# Nanobody design against a RelE/ParE family toxin

Target, a type II toxin-antitoxin system RelE/ParE family toxin from Methanosarcinales: MTYRVVTTPRFEKETKVLFKKDPVLFNRFKKAATSIRDNPECGKPLRNVLKGYRRVHVGHFVLIYEIDGDNNIITLVSFTHHDKAY

Starting nanobody (VHH): QVKLEESGGGLVQAGGSLRLSCAASGSTVSDYDVGWFRQAPGKEREFVADIRSKDGSTYYADSVKGRFTIYRDNYKNTVYLQMNSLKPEDTAVYYCNASPGSTFFDYWGQGTQVTVSS

The site centred on the target strand from Arg4 to Thr7, together with nearby loops and helices. In the starting model, binder Asp33, Asp50, Arg52 and Asn97 surrounded target Arg4, while CDR3 reached toward the helices. Binder framework residue Phe37 rested against target Val6, and Phe47 against target Asn71 and Ile73. Numbering runs sequentially along each chain and follows no antibody scheme. However plausible, all structures and binding effects here were computed, not measured.

## Step 1: R52E + N97S + F104D

R52E + N97S + F104D underperformed the starting design in silico and gave no reliable pose. Binder Arg52 had hydrogen-bonded to the backbone of target Thr2 and Asn72, Asn97 had bonded to target Arg4, and Phe104 had lain against target Lys30. With all three disturbed, no single cause could be assigned.

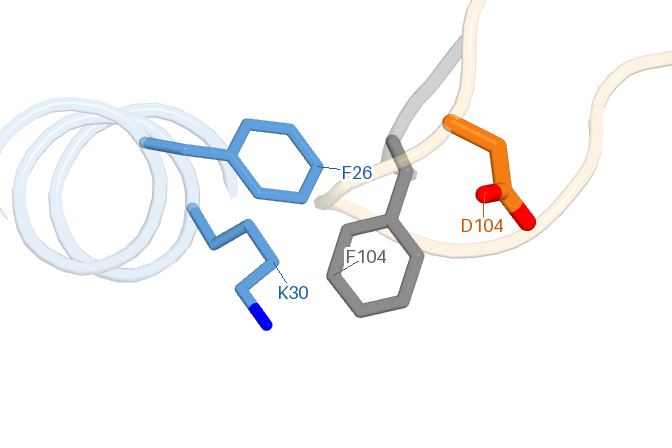
F104D overlaid on the earlier pose, with the old side chain gray, the new one orange, and target Phe26 and Lys30 blue. Only one of the repeated predictions is pictured each time, with dashes for its possible hydrogen bonds; the text counts only contacts that most of the models share.

## Step 2: N97Y

Predicted binding was weaker with N97Y, and the complex could not be placed with confidence. Asn97, at the base of CDR3, had hydrogen-bonded to target Arg4 through both backbone and side chain. A tyrosine ring was probably too bulky to reproduce that arrangement.

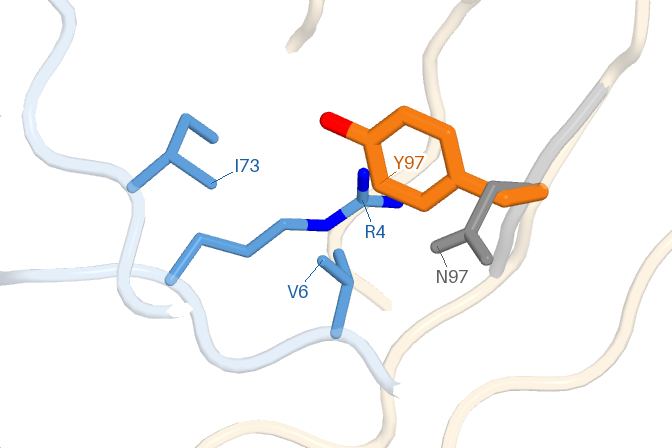
N97Y overlaid on the earlier pose, beside target Arg4, Val6 and Ile73.

## Step 3: V34D + G35W + R52T

The replacements V34D + G35W + R52T weakened predicted binding and left the pose uncertain. Val34 and Gly35 in CDR1 had only grazed target Arg4. A new charge and a large ring may have strained the nanobody there, and threonine was probably too short to make the hydrogen bonds of binder Arg52.

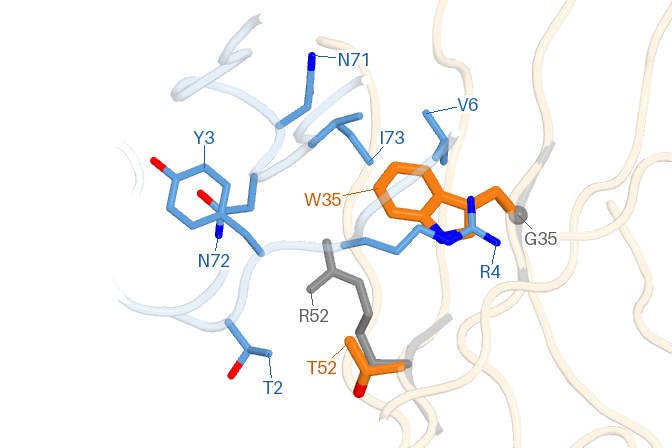
R52T and G35W overlaid on the earlier pose, near target Thr2, Arg4 and Asn72.

## Step 4: V34T + G101A + D106S

With V34T + G101A + D106S, predicted binding was much stronger, and this design became the baseline. Asp106 in CDR3 had bonded to target Thr7 but sat near the like charge of target Glu12. Neutral Ser106 kept those hydrogen bonds and added one through its own backbone. Framework Trp108 also gained contact with target Val6 and the Thr7 backbone.

Binder Thr34 remained marginal to the interface, and Ala101 lost the backbone hydrogen bond that glycine had made to target Arg37. Relief of charge repulsion seemed the likeliest explanation, although D106S was not tested alone.

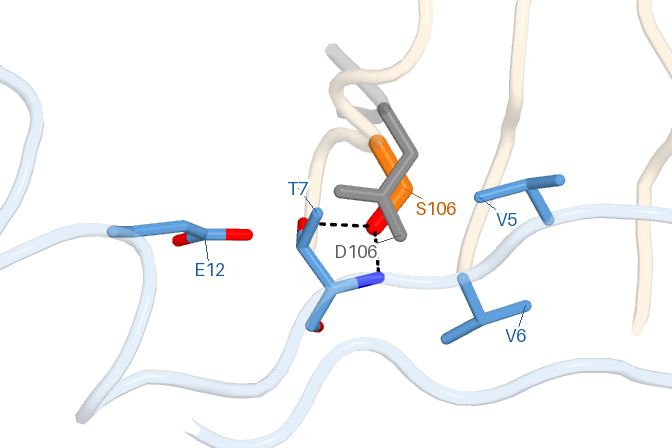
D106S beside target Val5, Val6, Thr7 and Glu12.

## Step 5: V29I + Y32L + F105R

V29I + Y32L + F105R outperformed the baseline in silico, and all three were carried forward. Phe105 in CDR3 had nestled among target Phe11, Phe19 and Phe26. Arg105 instead formed a salt bridge with target Glu12 and a hydrogen bond to target Thr15. Binder Thr103 now met target Phe26, and Ser106 gained a backbone hydrogen bond to target Glu12.

CDR1 positions 29 and 32 made no lasting contact before or after, so the new charge pair was a plausible but unproven source of the gain.

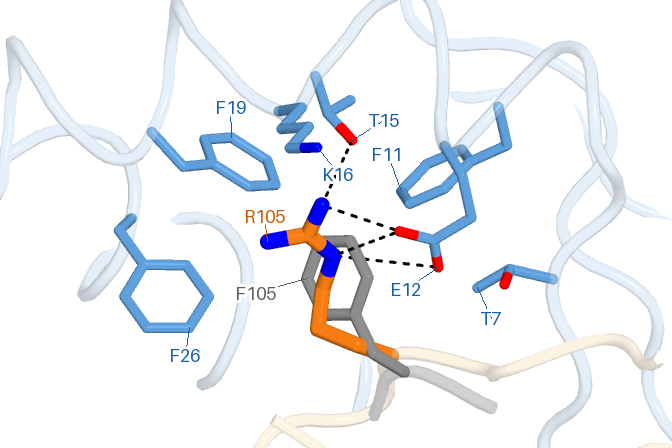
F105R among target Phe11, Glu12, Thr15, Phe19 and Phe26.

## Step 6: R52T + S99W + R105K

Predicted binding became much weaker after R52T + S99W + R105K, with no dependable pose. Ser99 in CDR3 had hydrogen-bonded to target Arg4, where tryptophan may not have fitted. Binder Lys105 kept a positive charge, but positions 52 and 105 both lost arginine's reach and its forked hydrogen-bonding group.

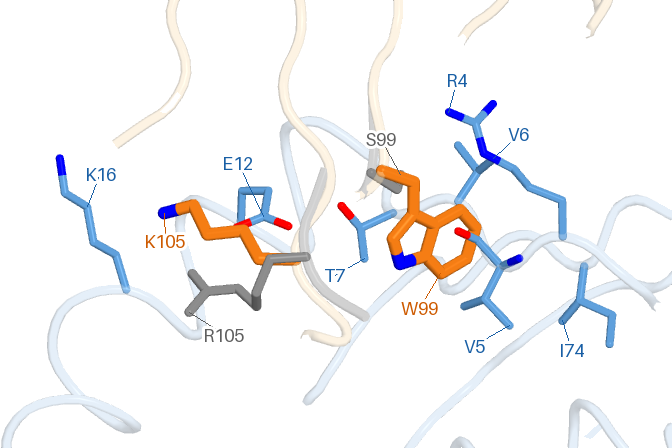
S99W and R105K overlaid on the earlier pose, near target Arg4, Thr7 and Glu12.

## Step 7: Y59E + F104W + R105L

Y59E + F104W + R105L underperformed by a wide margin in silico. Binder Leu105 lost the links to target Glu12 and Thr15, and neighbouring Thr103 and Ser106 also shed contacts. Trp104 touched the same target residues as Phe104, while Glu59 in CDR2 traded target Met1 and Asn72 for Asn71. The missing salt bridge was the clearest suspect.

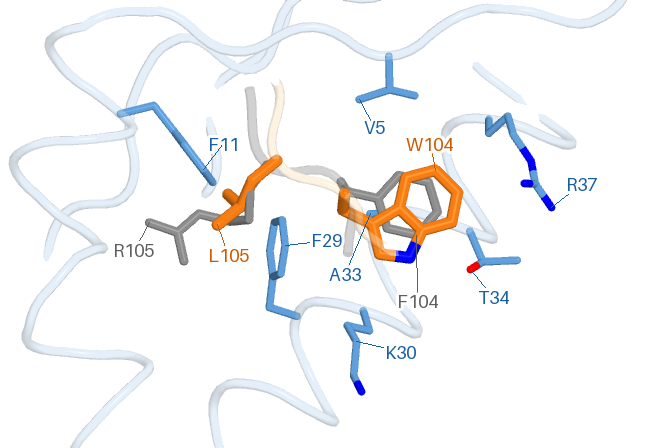
F104W and R105L with target Val5, Phe11, Phe29, Lys30 and Ala33.

## Step 8: T34I + N97H + S99R

The combination T34I + N97H + S99R made predicted binding much weaker, and no trustworthy complex emerged. Binder Asn97 and Ser99 had both bonded to target Arg4, which Thr34 only brushed. Larger side chains probably crowded that residue, and binder Arg99 may also have repelled it.

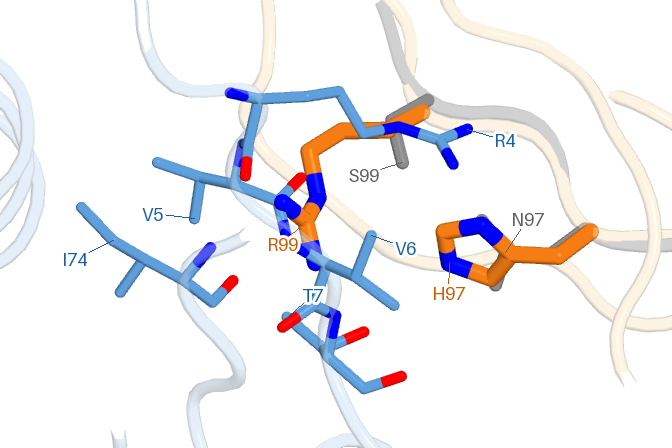
S99R and N97H overlaid on the earlier pose, along target Arg4 to Thr7.

## Step 9: D33E

D33E left predicted binding essentially unchanged and was not kept. Glu33 in CDR1 lay against target Arg4 and bonded to it through the binder backbone, as aspartate had, which may explain why side-chain length mattered little. Elsewhere, binder Arg105 gained contact with target Phe26, and Asn97 lost its backbone bond to target Arg4.

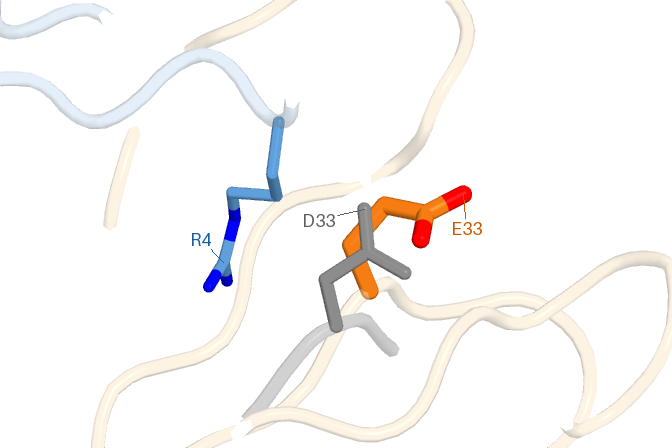
D33E beside target Arg4.

## Step 10: D50E + N97I + S106H

In silico, D50E + N97I + S106H greatly underperformed the baseline and left the binding mode unresolved. Asp50 in CDR2 had formed a salt bridge with target Arg4, which a longer acid may have misaligned. Binder Ile97 offered no side-chain hydrogen bond, and His106 added bulk where serine had fitted against target Thr7.

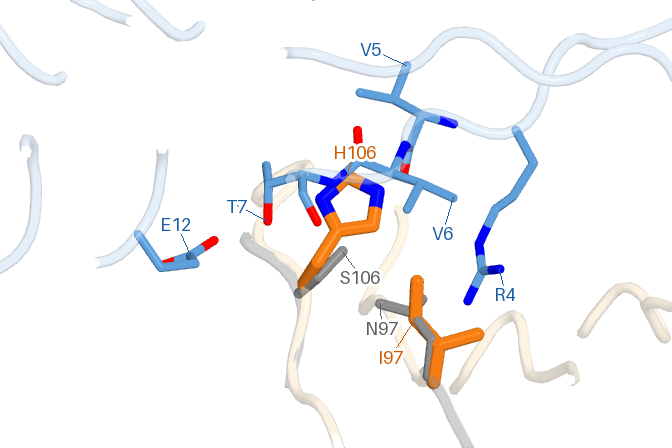
S106H and N97I overlaid on the earlier pose, near target Arg4, Thr7 and Glu12.

## Step 11: S106N

S106N alone gave weaker predicted binding. Binder Asn106 touched target Val6 and Thr7, but of serine's hydrogen bonds it kept only that to the Thr7 backbone. Binder Arg105 also lost its salt bridge with target Glu12, suggesting that even modest extra bulk displaced this stretch of CDR3.

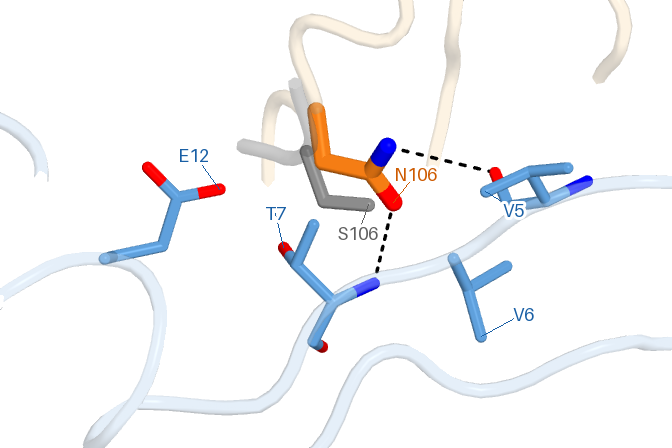
S106N beside target Val6, Thr7 and Glu12.

## Step 12: T34V + P100D + R105F

T34V + P100D + R105F underperformed in silico. Binder Phe105 returned to target Phe11 and Phe19, giving up Glu12 and Thr15, and Ser106 lost its backbone bond to target Glu12. Binder position 34 still only skimmed target Arg4, and position 100 stayed out of regular contact. The pattern suggested that aromatic packing did not repay the lost polar interactions.

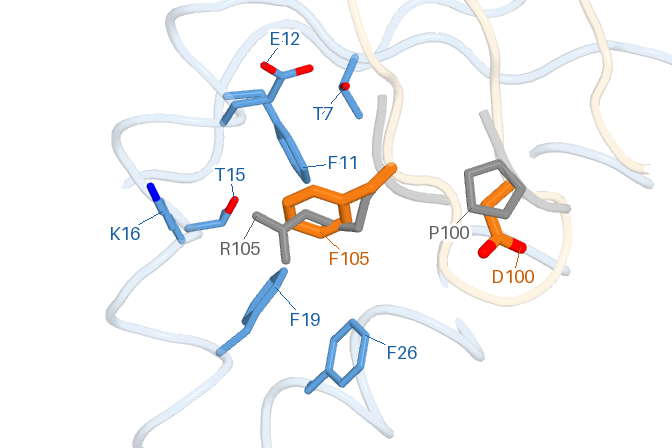
R105F and P100D, with target Phe11, Glu12, Thr15 and Phe19.

## Step 13: S99N

Predicted binding was weaker for S99N. Binder Asn99 hydrogen-bonded to target Arg4 just as serine had, so the contacts did not explain the decline. Limited room was one possibility.

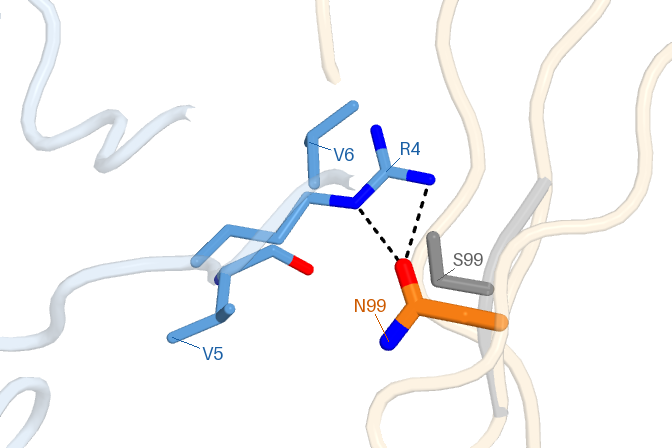
S99N beside target Arg4, Val5 and Val6.

## Step 14: Y59N + F104L + R105K

The variant Y59N + F104L + R105K underperformed the baseline in silico. Binder Leu104 kept target Val5, Phe29, Lys30 and Ala33 but no longer reached Thr34 or Arg37. Lys105 scarcely met target Glu12, suggesting that positive charge alone was insufficient, and Asn59 lost the tyrosine's contacts with target Met1 and Asn72. Any of these losses could have contributed.

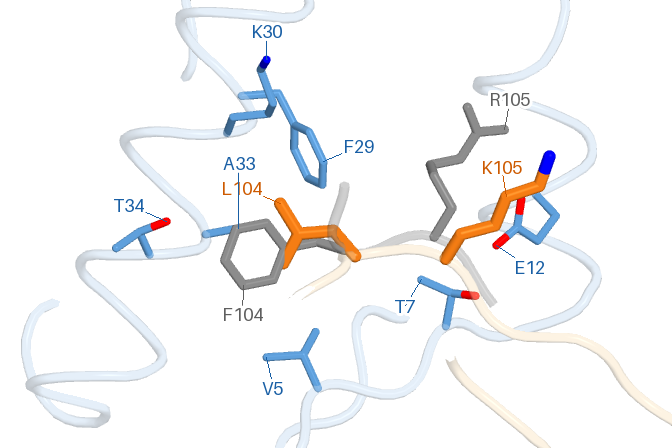
F104L and R105K with target Val5, Glu12, Phe29, Ala33 and Thr34.

## Step 15: R52Q

The single replacement R52Q made predicted binding much weaker. Gln52 in CDR2 still bonded to the backbone of target Thr2, but lost target Asn72 and Arg4. Binder Thr103 and Trp108 also lost contacts farther away. Arginine apparently bridged separate segments of the target, a span that the shorter glutamine could not cover.

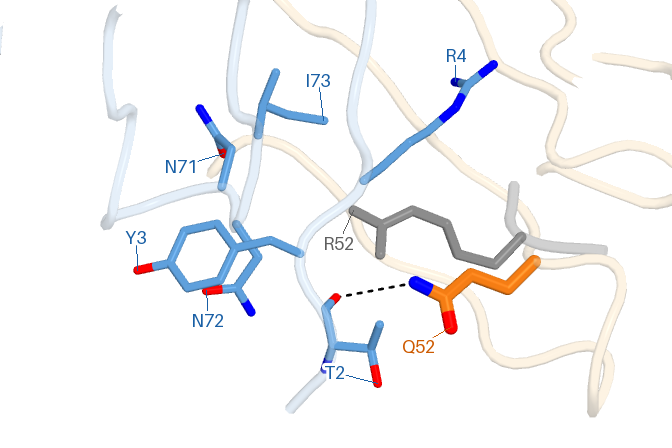
R52Q near target Thr2, Arg4 and Asn72.

## Step 16: G35D + R52I + S99G

G35D + R52I + S99G underperformed heavily in silico, and no credible pose was found. Binder Ile52 could not supply arginine's hydrogen bonds to target Thr2 and Asn72, and Gly99 lacked the hydroxyl that had engaged target Arg4. An extra acid near Arg4, at binder position 35, evidently did not compensate.

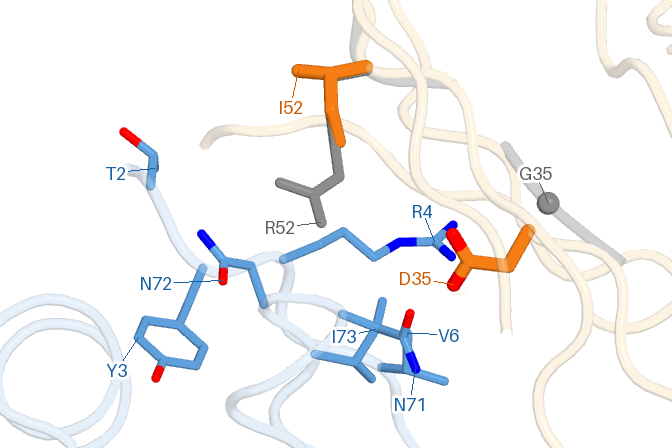
R52I and G35D overlaid on the earlier pose, near target Thr2, Arg4 and Asn72.

## Step 17: D50E + T103M + S106N

For D50E + T103M + S106N, predicted binding was much weaker and the pose unreliable. Binder Asp50 had paired with target Arg4, Thr103 had leaned on target Phe26, and Ser106 had bonded to target Thr7 and Glu12. S106N alone had cost less, so at least one of the other replacements probably added to the loss.

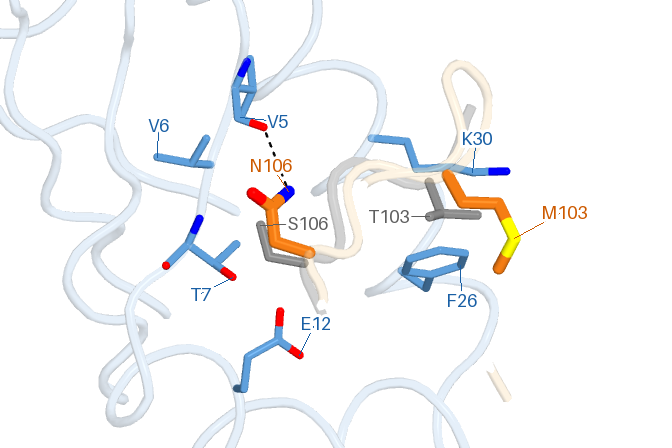
S106N and T103M with target Thr7, Glu12, Phe26 and Lys30.

## Step 18: N97H

On its own, N97H greatly underperformed in silico. Binder His97 settled against target Val6 and gave up the hydrogen bonds to target Arg4. Framework Phe37 switched from target Val6 to Ile73, and binder Arg52 lost its bond to target Asn72. The ring seemed to disturb the surrounding interface as well as its own site.

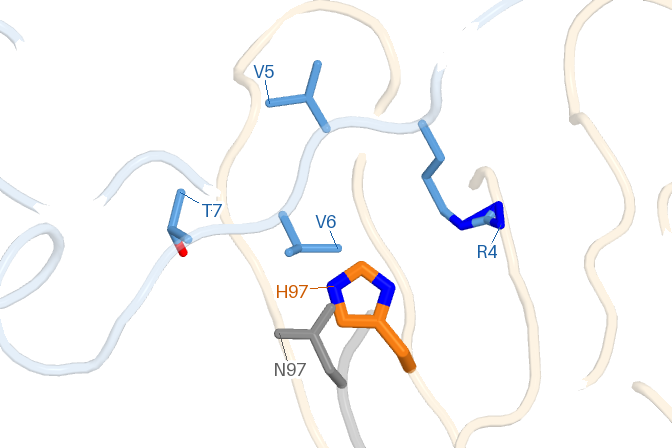
N97H beside target Arg4, Val5, Val6 and Thr7.

## Step 19: P100D

Predicted binding was stronger with P100D, which was kept. Neither residue at this CDR3 position touched the target consistently. Binder Tyr59 lost target Asn72, and Arg105 lost its packing against target Glu12 while keeping the salt bridge. The contacts did not explain the gain, though removing proline may have relaxed the loop. The result suggested that the decline in step 12 had come from the accompanying replacements.

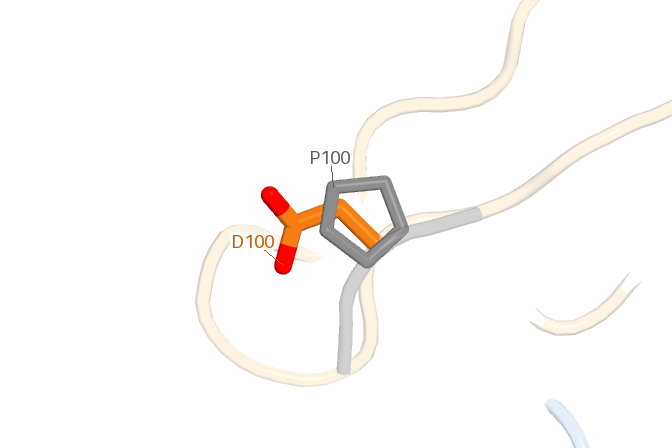
P100D, with no target residue close enough to be drawn.

## Final design

The best design came from step 19 and far outperformed the start in silico, with a confidently modelled interface. It carried V29I + Y32L + V34T + P100D + G101A + F105R + D106S.

Final sequence: QVKLEESGGGLVQAGGSLRLSCAASGSTISDLDTGWFRQAPGKEREFVADIRSKDGSTYYADSVKGRFTIYRDNYKNTVYLQMNSLKPEDTAVYYCNASDASTFRSYWGQGTQVTVSS

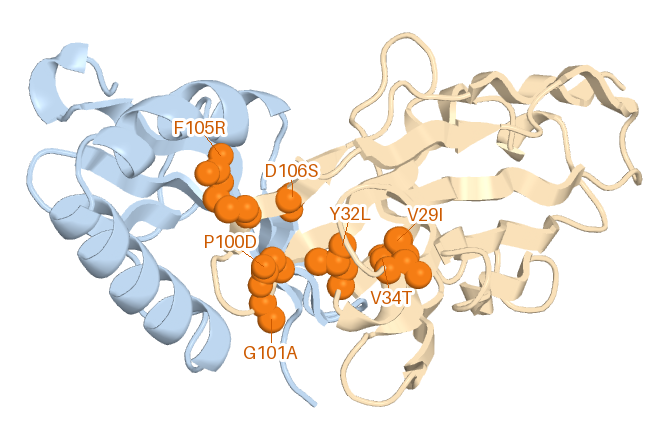
The whole final complex, with the target pale blue, the binder pale orange and side chains that differ from the start as orange spheres.

## What the target wants from a binder

The predictions favored a close-fitting polar surround for target Arg4: the backbone of binder residue 33, a salt bridge from Asp50, and compact hydrogen-bonding side chains at Asn97 and Ser99. Binder Arg52 completed it by reaching the backbone of target Thr2 and Asn72. Single replacements supported the choices at 52, 97 and 99, whereas Asp50 was changed only in combinations.

Near target Thr7 and Glu12, the favored binder pair was a small, neutral serine at 106 and an arginine at 105. Aromatic packing came from binder Phe104 against target Val5 and the helix around Ala33, and from framework Phe37, Phe47 and Trp108, which were never varied. Aspartate was preferred to proline at binder position 100, despite making no steady contact.

The predictions argued against rings at binder position 97, enlarging Ser99 or Ser106, and shortening Arg52. Less directly, they also disfavored replacing binder Arg105 or placing an acid beside target Glu12.